# Designing an antibody Fv against the AHAS-II small subunit

The target was the small, regulatory subunit of acetolactate synthase isozyme II (AHAS-II) from Gammaproteobacteria.

Target sequence: MQRYDLTLKAEKRPETLERILRVVRHRGFEVLTLNAQNCGNQFEITLSVQSERAIELLTYQLSKLIDVTVIE

Starting Fv: VH: QVQLVQSGAEVKKPGASVKVSCKASGYTFTFAVYNWMRQAPGQGLEWMGWIYTNKGVTKYADKFQGRVTFTLDTSISTAYMELSRLRSDDTAVYYCARRTISSNFFDYWGQGTLVTVSS VL: DVVMTQSPLSLPVTLGQPASISCRSSQSLNENLSKQKFHWYLQKPGQSPQLLIYKVSNRASGVPDRFSGSGSGTDFTLKISRVEAEDVGVYYCMQLLNFRWTFGQGTKLEIK

Structure prediction before any mutation:
């Protein structure tokens, strides 16, 4: 079980946060913490997750979301 | 097998612009973030910004905002950095470096491009 | 803005002796973020920088085990247990915070 911390920028849409969390769940990652803040016209999201799985399974799928512009 | 090959050295006059290319080979171009750094003679590394290949999203360091532009040509797997209104203190070696969207460190660096700005 | 401060900036070392380089960040990172987003690079003379230590303490491929990294929060250390001639170059700490990369000033390691 490993913990991963991600920081994302995403465009603000009503469904953006739900869509991100759906990908996290679908890829088998457990959310430990979530913080989302407005930064101009975008969300800045800090996300802590844990899983037995490689983080690449999550980050590649998050990068495909139309709303997600940056991951670190 | 993975390589980043940059364009050759350039000599420019103050007020001109320079465009440096960074061609990637040996992997898929589109799941990466290209960062640009520079290093003035005898000085340390300075981060200039990045461009995401997925959507062309850019971030520029504040010092370069308004003077630098990053672009991509995905058809030839090439990232570009253009710096305008050159000054003598822009004389430096310019590097491109890659990270994947799943990593937060630079795994591959270009060989560097010397840009000399002199009157 | 994050500032990364390295010490010392010049490090002459006798061959075979240990060396230590410190890096301090002006802004604290939580432990998981620092492990993911703090790295050491080595630029050997005439070369591009190369990854040395990633995520605070992990040696990159091909890096000898005489190199080790440690630290957390604002304070990070790179150690070389026995300096070899091939270790000459400039060492940079680097971190990612708020979508921005910041390098330390560099530490020039030389054999005296």
């Amino acid at each position: 079980m490993q913990r991963y911390d991600l920081t994302l920028k995403a465009e603000k849409r009503p469904e953006t946060l739900e869509r991100i969390l759906r990908v996290v769940r679908h890829r088998g990652f457990e959310v430990l913490t979530l913080n989302a803040q407005n930064c101009g016209n975008q969300f800045e999201i800090t996300l802590s997750v844990q899983s037995e799985r490689a983080i690449e399974l999550l980050t590649y799928q998050l990068s495909k979301l139309i709303d997600v512009t940056v991951i670190e | 097998q993975v390589q980043l090959v940059q364009s050759g050295a350039e000599v420019k006059k103050p007020g001109a612009s320079v465009k440096v290319s960074c061609k990637a080979s040996g992997y898929t171009f589109t799941f990466a973030v290209y960062n640009w750094m520079r290093q003035a003679p005898g000085q340390g590394l300075e981060w200039m910004g990045w461009i995401y290949t997925n959507k062309g999203v850019t971030k520029y360091a504040d010092k370069f905002q308004g003077r630098v532009t990053f672009t991509l040509d995905t058809s030839i797997s090439t990232a570009y950095m253009e710096l305008s209104r050159l000054r003598s203190d822009d004389t430096a070696v310019y590097y491109c470096a890659r990270r994947t969207i799943s990593s937060n460190f630079f795994d591959y660096w270009g060989q560097g491009t010397l840009v000399t700005v002199s009157s | 803005d994050v500032v990364m401060t390295q010490s010392p900036l010049s490090l002459p070392v006798t061959l075979g002796q240990p060396a230590s380089i410190s890096c301090r960040s002006s802004q604290s990172l939580n432990e998981n973020l620092s492990k993911q987003k703090f790295h050491w690079y080595l630029q050997k003379p005439g070369q591009s920088p190369q990854l040395l230590i990633y995520k605070v303490s992990n040696r990159a491929s091909g890096v000898p085990d005489r190199f080790s990294g440690s630290g957390s929060g604002t304070d990070f250390t790179l150690k070389i247990s026995r300096v070899e001639a091939e270790d000459v170059g400039v060492y940079y700490c680097m971190q990612l915070l708020n979508f921005r990369w910041t390098f330390g000033q560099g530490t020039k390691l030389e054999i005296k």

The site comprised a helix face (I55, T59, Y60, S63, K64), the following loop (L65, I66, V68) and strand residues (R3, D5 to T7, K9, T46, T69 to E72). Numbering is sequential along each chain and follows no antibody convention. All structures and changes in binding were predicted by computation; none was measured.

## 1. Heavy-chain S102→F / light-chain N32→H / light-chain L33→I

The starting Fv, the first baseline, had no reliable placement on the target, so these CDR-H3 and CDR-L1 residues had no assignable contacts. The changes were predicted to be deleterious and were dropped. The variant could not be placed either, leaving the cause unexplained.

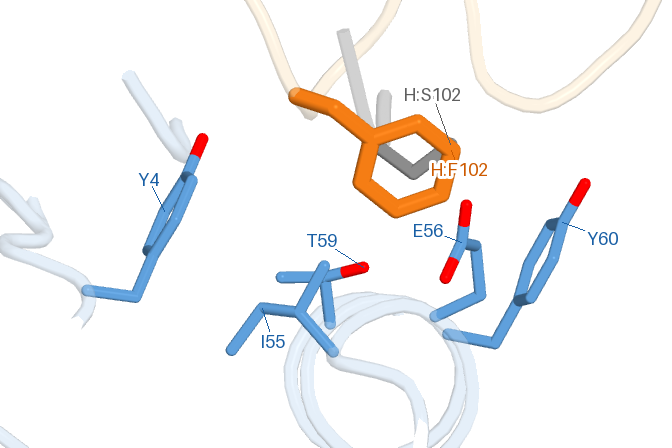
Heavy-chain S102→F, with the old side chain gray, the new one orange, and target I55, T59 and Y60 blue. In every panel, a dashed line is a polar contact in that particular model; the text counts only contacts that most of the models share.

## 2. Light-chain N32→K

Lysine replaced a CDR-L1 asparagine with no defined partner. The change was predicted to be neutral, and the baseline stood. The lysine lay near target R3, a like charge unlikely to favor it.

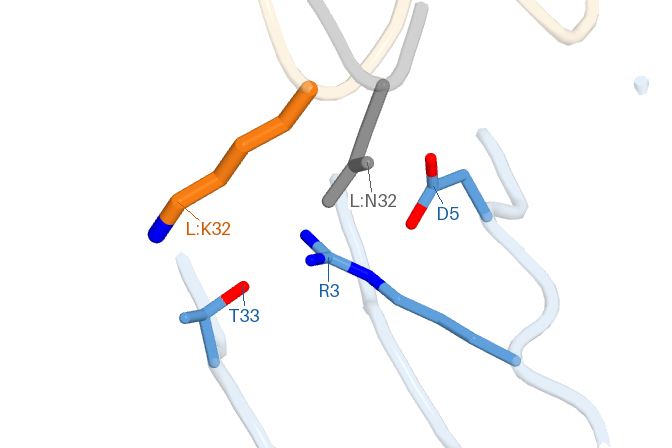
Light-chain N32→K near target R3, D5 and T33, with the old binder overlaid on the new pose.

## 3. Heavy-chain V33→Y / heavy-chain N104→S / light-chain W101→Y

These residues, in CDR-H1, CDR-H3 and CDR-L3, likewise had no established contacts. Computed binding went up, and the variant became the baseline. Heavy-chain Y33 hydrogen-bonded to the backbone of target I71, while the other two new residues made no lasting contact. Tyrosine's reach and hydroxyl may have anchored the Fv to that strand, although its contribution was not isolated.

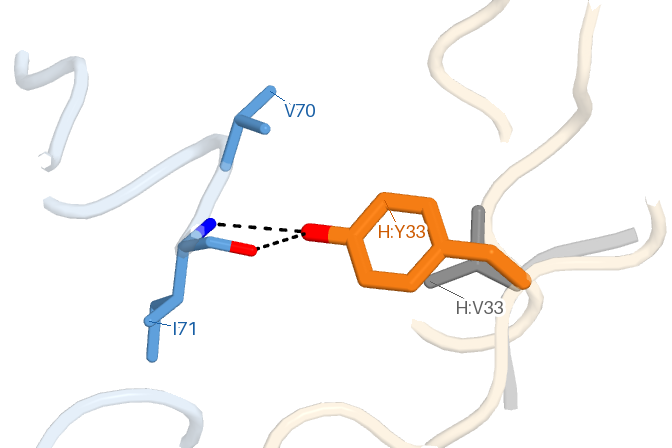
Heavy-chain V33→Y beside target V70 and I71.

## 4. Heavy-chain N54→S

This CDR-H2 asparagine grazed target S63. Serine was predicted to diminish binding and was not kept. The Fv no longer had a reliable placement, perhaps because the shorter side chain offered too little surface to the helix.

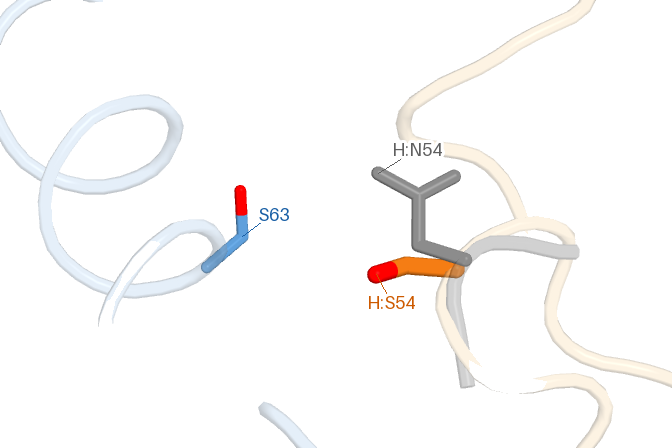
Heavy-chain N54→S beside target S63.

## 5. Heavy-chain Y33→I / heavy-chain Y52→N / heavy-chain V57→D / light-chain N32→Y

Heavy-chain Y33 hydrogen-bonded to the target I71 backbone, while heavy-chain Y52 and V57, in CDR-H2, rested on target T69 and V70, respectively. Light-chain N32 lay against target R3 and D5. Computed binding fell sharply, and the changes were discarded. No dependable arrangement emerged. Removing two tyrosines and putting a charge beside a nonpolar valine probably undermined the hold on the strand, but the effects could not be separated.

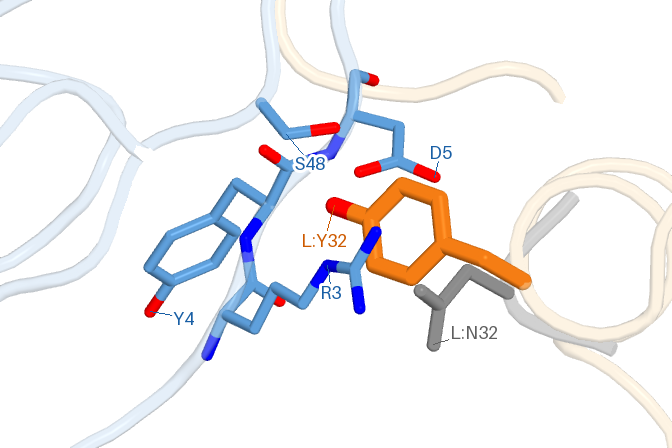
Light-chain N32→Y near target R3, D5 and S48, overlaid on the baseline pose.

## 6. Heavy-chain F31→Y / heavy-chain I101→L / heavy-chain S103→T / light-chain L96→S

Heavy-chain F31 (CDR-H1) contacted target Y60 and S63. In CDR-H3, I101 met target T59 and S103 had no regular partner, while light-chain L96 (CDR-L3) lay against target E72. The combination was predicted to be beneficial and was carried forward.

Heavy-chain Y31 and L101 retained the contacts with target Y60 and T59, and heavy-chain T103 and light-chain S96 only brushed target E72. Elsewhere, heavy-chain K55 gained a hydrogen bond to the target S63 backbone, heavy-chain S102 reached target I55, and light-chain F99 met target I71. CDR-H2 lost packing against target T69 and V70. This suggested a favorable shift toward the helix, attributable to no single change.

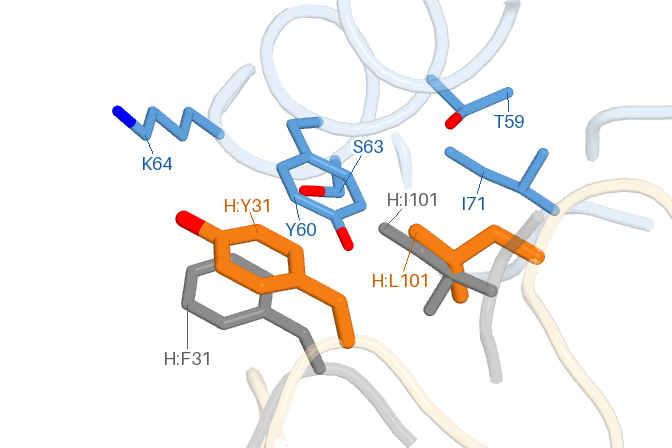
Heavy-chain I101→L / F31→Y with target T59, Y60, S63, K64 and I71.

## 7. Heavy-chain V57→L

The valine now made only glancing contact with target T69 and V70. Leucine was predicted to boost binding and entered the baseline. Its own contacts remained marginal, but heavy-chain L101 gained packing against target Y60 and a backbone-to-backbone hydrogen bond with target E72. Light-chain K37 also hydrogen-bonded to target T7. The longer side chain may have acted indirectly, by adjusting how the Fv sat.

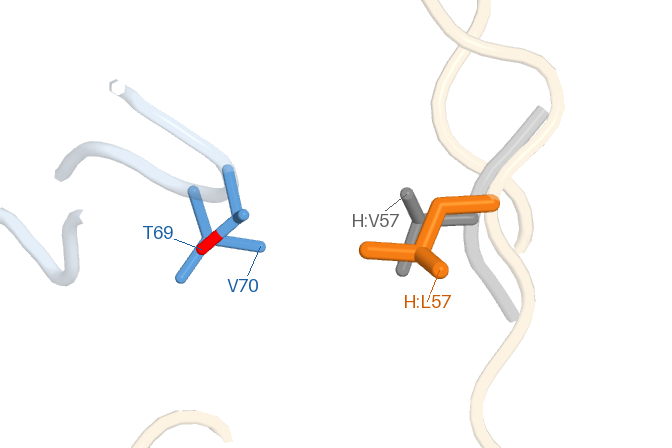
Heavy-chain V57→L beside target T69 and V70.

## 8. Heavy-chain S104→I / light-chain L33→N / light-chain S96→D

Both serines skimmed target E72, and light-chain L33 rested on target T46. The set was predicted to be strongly deleterious and was rejected. The complex became ill-defined. Repulsion between the new aspartate and target E72 was a plausible cause, as was crowding by the isoleucine.

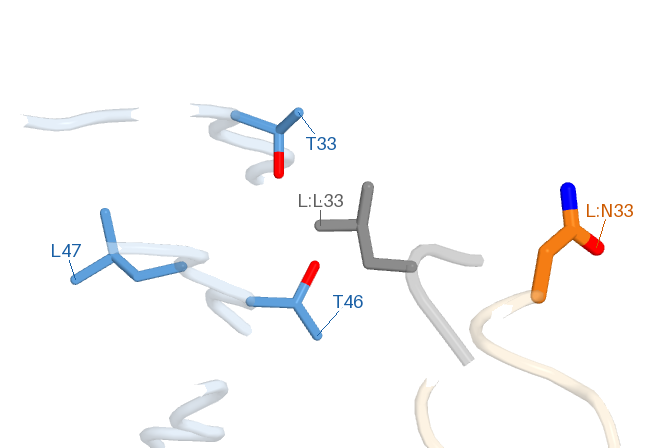
Light-chain L33→N near target T33, T46 and L47, overlaid on the baseline pose.

## 9. Heavy-chain Y31→F

This reversion removed the hydroxyl from a ring lying against target Y60 and K64. Computed binding held about level, and tyrosine stayed. Phenylalanine made the same contacts, suggesting that the ring did most of the work in this baseline.

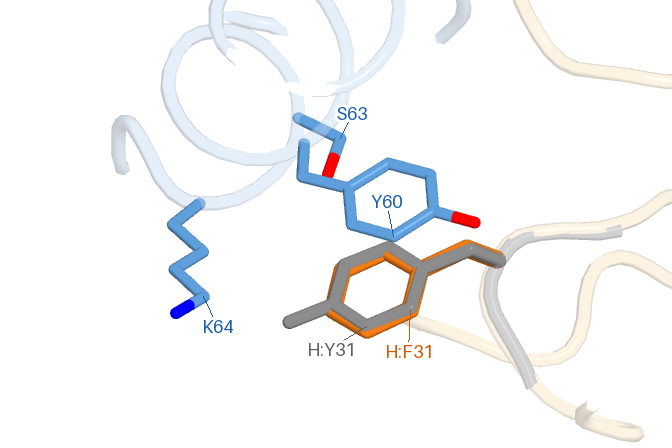
Heavy-chain Y31→F with target Y60, S63 and K64.

## 10. Heavy-chain N54→V

By this stage the asparagine hydrogen-bonded to target S63. Valine was predicted to be beneficial and was adopted. It packed against target S63, heavy-chain Y31 gained a hydrogen bond to target K64, and heavy-chain Y52 settled on target V70. Light-chain L33 lost contact with target T46. Taken with the serine result, this suggested that filling the space beside the helix mattered more than supplying a polar group.

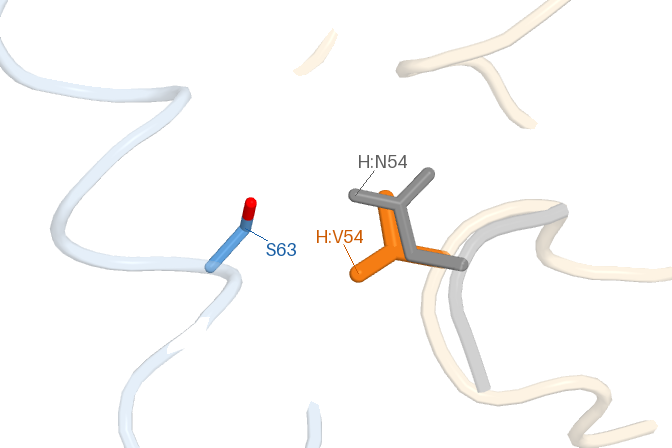
Heavy-chain N54→V beside target S63.

## 11. Light-chain Y101→E

This CDR-L3 tyrosine made only slight contact with target E72. With glutamate, computed binding dropped steeply, so tyrosine was retained. The Fv could no longer be placed with confidence. A carboxylate near target E72 would be expected to repel it, and losing the ring may also have loosened packing between the antibody chains.

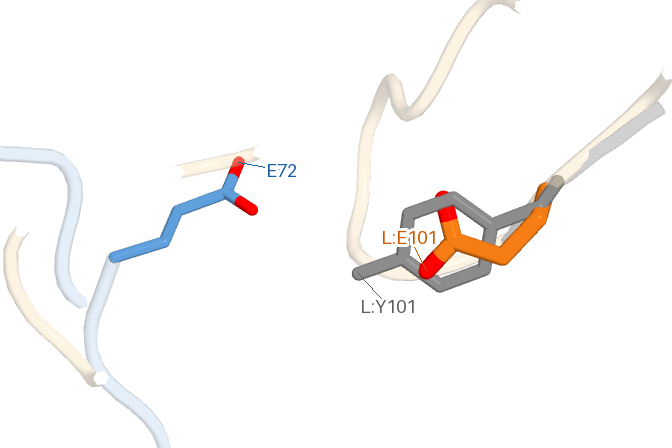
Light-chain Y101→E near target E72, overlaid on the baseline pose.

## 12. Heavy-chain G56→V / light-chain N30→P / light-chain Q36→R

None of these CDR-H2 and CDR-L1 residues consistently touched the target. The variant was predicted to be neutral and was not adopted. Light-chain R36 lay against target D5, while the valine and proline stayed out of contact, which probably explained why they were tolerated.

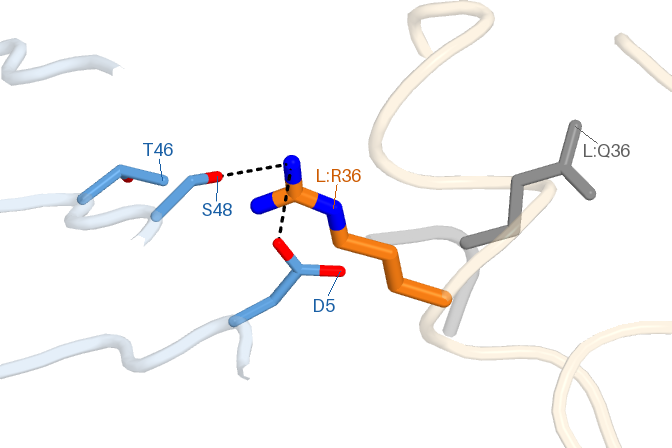
Light-chain Q36→R with target D5, T46 and S48.

## 13. Light-chain Q36→R

The same glutamine, still without a partner, was changed alone. Computed binding was essentially unchanged, as was the baseline. The arginine formed a salt bridge with target D5, whose value may have been offset by the cost of desolvating the charges and ordering a flexible side chain.

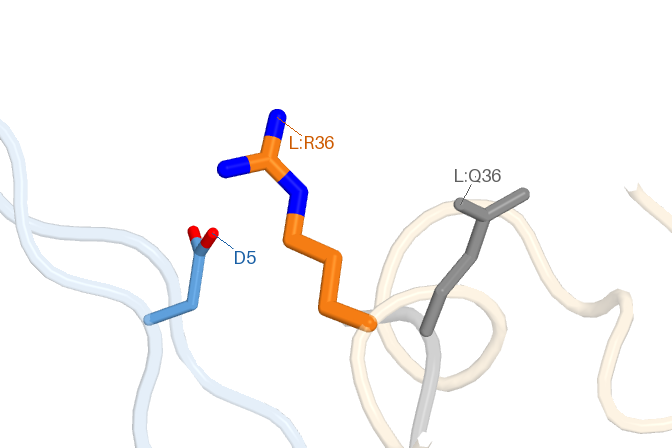
Light-chain Q36→R beside target D5.

## 14. Light-chain L33→I

This CDR-L1 leucine no longer had a persistent target contact. Its isomer was predicted to be neutral, and leucine remained. Isoleucine also stayed clear of the target, so the altered branching presumably mattered little.

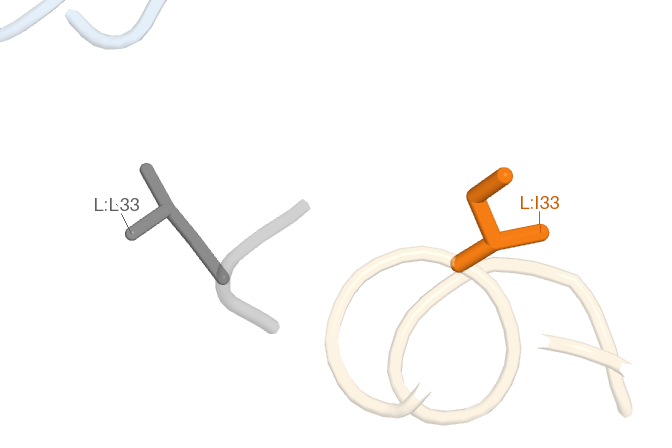
Light-chain L33→I, with the old binder overlaid on the new pose and no target residue close enough to draw.

## 15. Heavy-chain L101→Y / light-chain N32→Y / light-chain S34→K

Heavy-chain L101 sat among target T59, Y60 and I71 and shared a backbone hydrogen bond with target E72. Light-chain N32 had no stable contact, and light-chain S34 grazed target R3 and D5. The changes were predicted to diminish binding greatly and were dropped. No trustworthy placement remained. Tyrosine may have been too bulky for the leucine's niche, although lysine near target R3 could also have contributed.

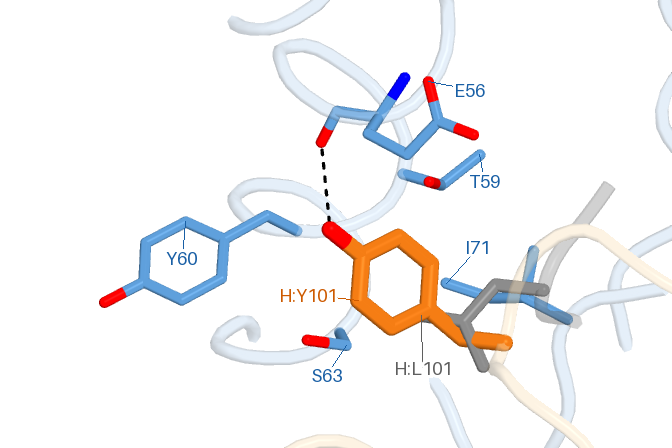
Heavy-chain L101→Y among target T59, Y60, S63 and I71, overlaid on the baseline pose.

## 16. Heavy-chain L57→I / light-chain N32→Y / light-chain S34→L

Heavy-chain L57 rested on target T69, light-chain N32 was unengaged, and light-chain S34 brushed target R3 and D5. Computed binding went down, and the baseline was kept.

Heavy-chain I57 only skimmed target T69 and V70, light-chain Y32 met target D5, and light-chain L34 had no regular partner. Heavy-chain R99 gained packing and light-chain Y101 a hydrogen bond with target E72, and light-chain F99 reached target T7. Looser packing at heavy-chain position 57 may have outweighed these gains, but the contacts gave no clear explanation.

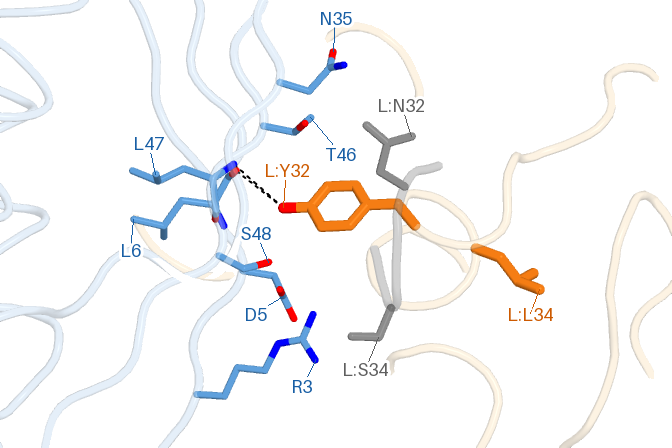
Light-chain N32→Y / S34→L near target R3, D5, T46 and S48.

## The best design

Variant 10 was the best overall, with a confidently modelled interface and far better predicted binding than the start. It carried heavy-chain F31→Y / V33→Y / N54→V / V57→L / I101→L / S103→T / N104→S and light-chain L96→S / W101→Y.

Final Fv: VH: QVQLVQSGAEVKKPGASVKVSCKASGYTFTYAYYNWMRQAPGQGLEWMGWIYTVKGLTKYADKFQGRVTFTLDTSISTAYMELSRLRSDDTAVYYCARRTLSTSFFDYWGQGTLVTVSS VL: DVVMTQSPLSLPVTLGQPASISCRSSQSLNENLSKQKFHWYLQKPGQSPQLLIYKVSNRASGVPDRFSGSGSGTDFTLKISRVEAEDVGVYYCMQSLNFRYTFGQGTKLEIK

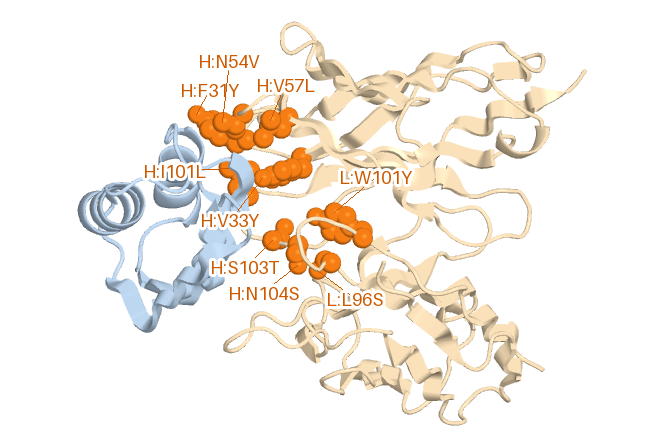
The final complex, with the target pale blue, the Fv pale orange and side chains that differ from the start as orange spheres.

## What the predictions favored

Along the target helix, the predictions favored an aromatic ring at heavy-chain 31 against Y60 and K64, and a compact nonpolar residue at heavy-chain 54 against S63. Leucine at heavy-chain 101 bridged target T59, Y60 and I71, and heavy-chain K55 hydrogen-bonded to the backbone of target S63, L65 and V68.

On the target's terminal strand, the favored design used tyrosine at heavy-chain 33 to hydrogen-bond to the I71 backbone, with packing from heavy-chain Y52 and L57 and light-chain F99. Positive side chains met the target's acids: heavy-chain R99 and light-chain K37 paired with E72, and light-chain K55 with D5.

The predictions disfavored acidic residues near target E72 and serine at heavy-chain 54. On the weaker evidence of combined changes, they also argued against a bulky ring at heavy-chain 101, an acid at heavy-chain 57, and removing the tyrosines at heavy-chain 33 and 52. No variant that altered CDR-L1 improved computed binding, even when it added a salt bridge.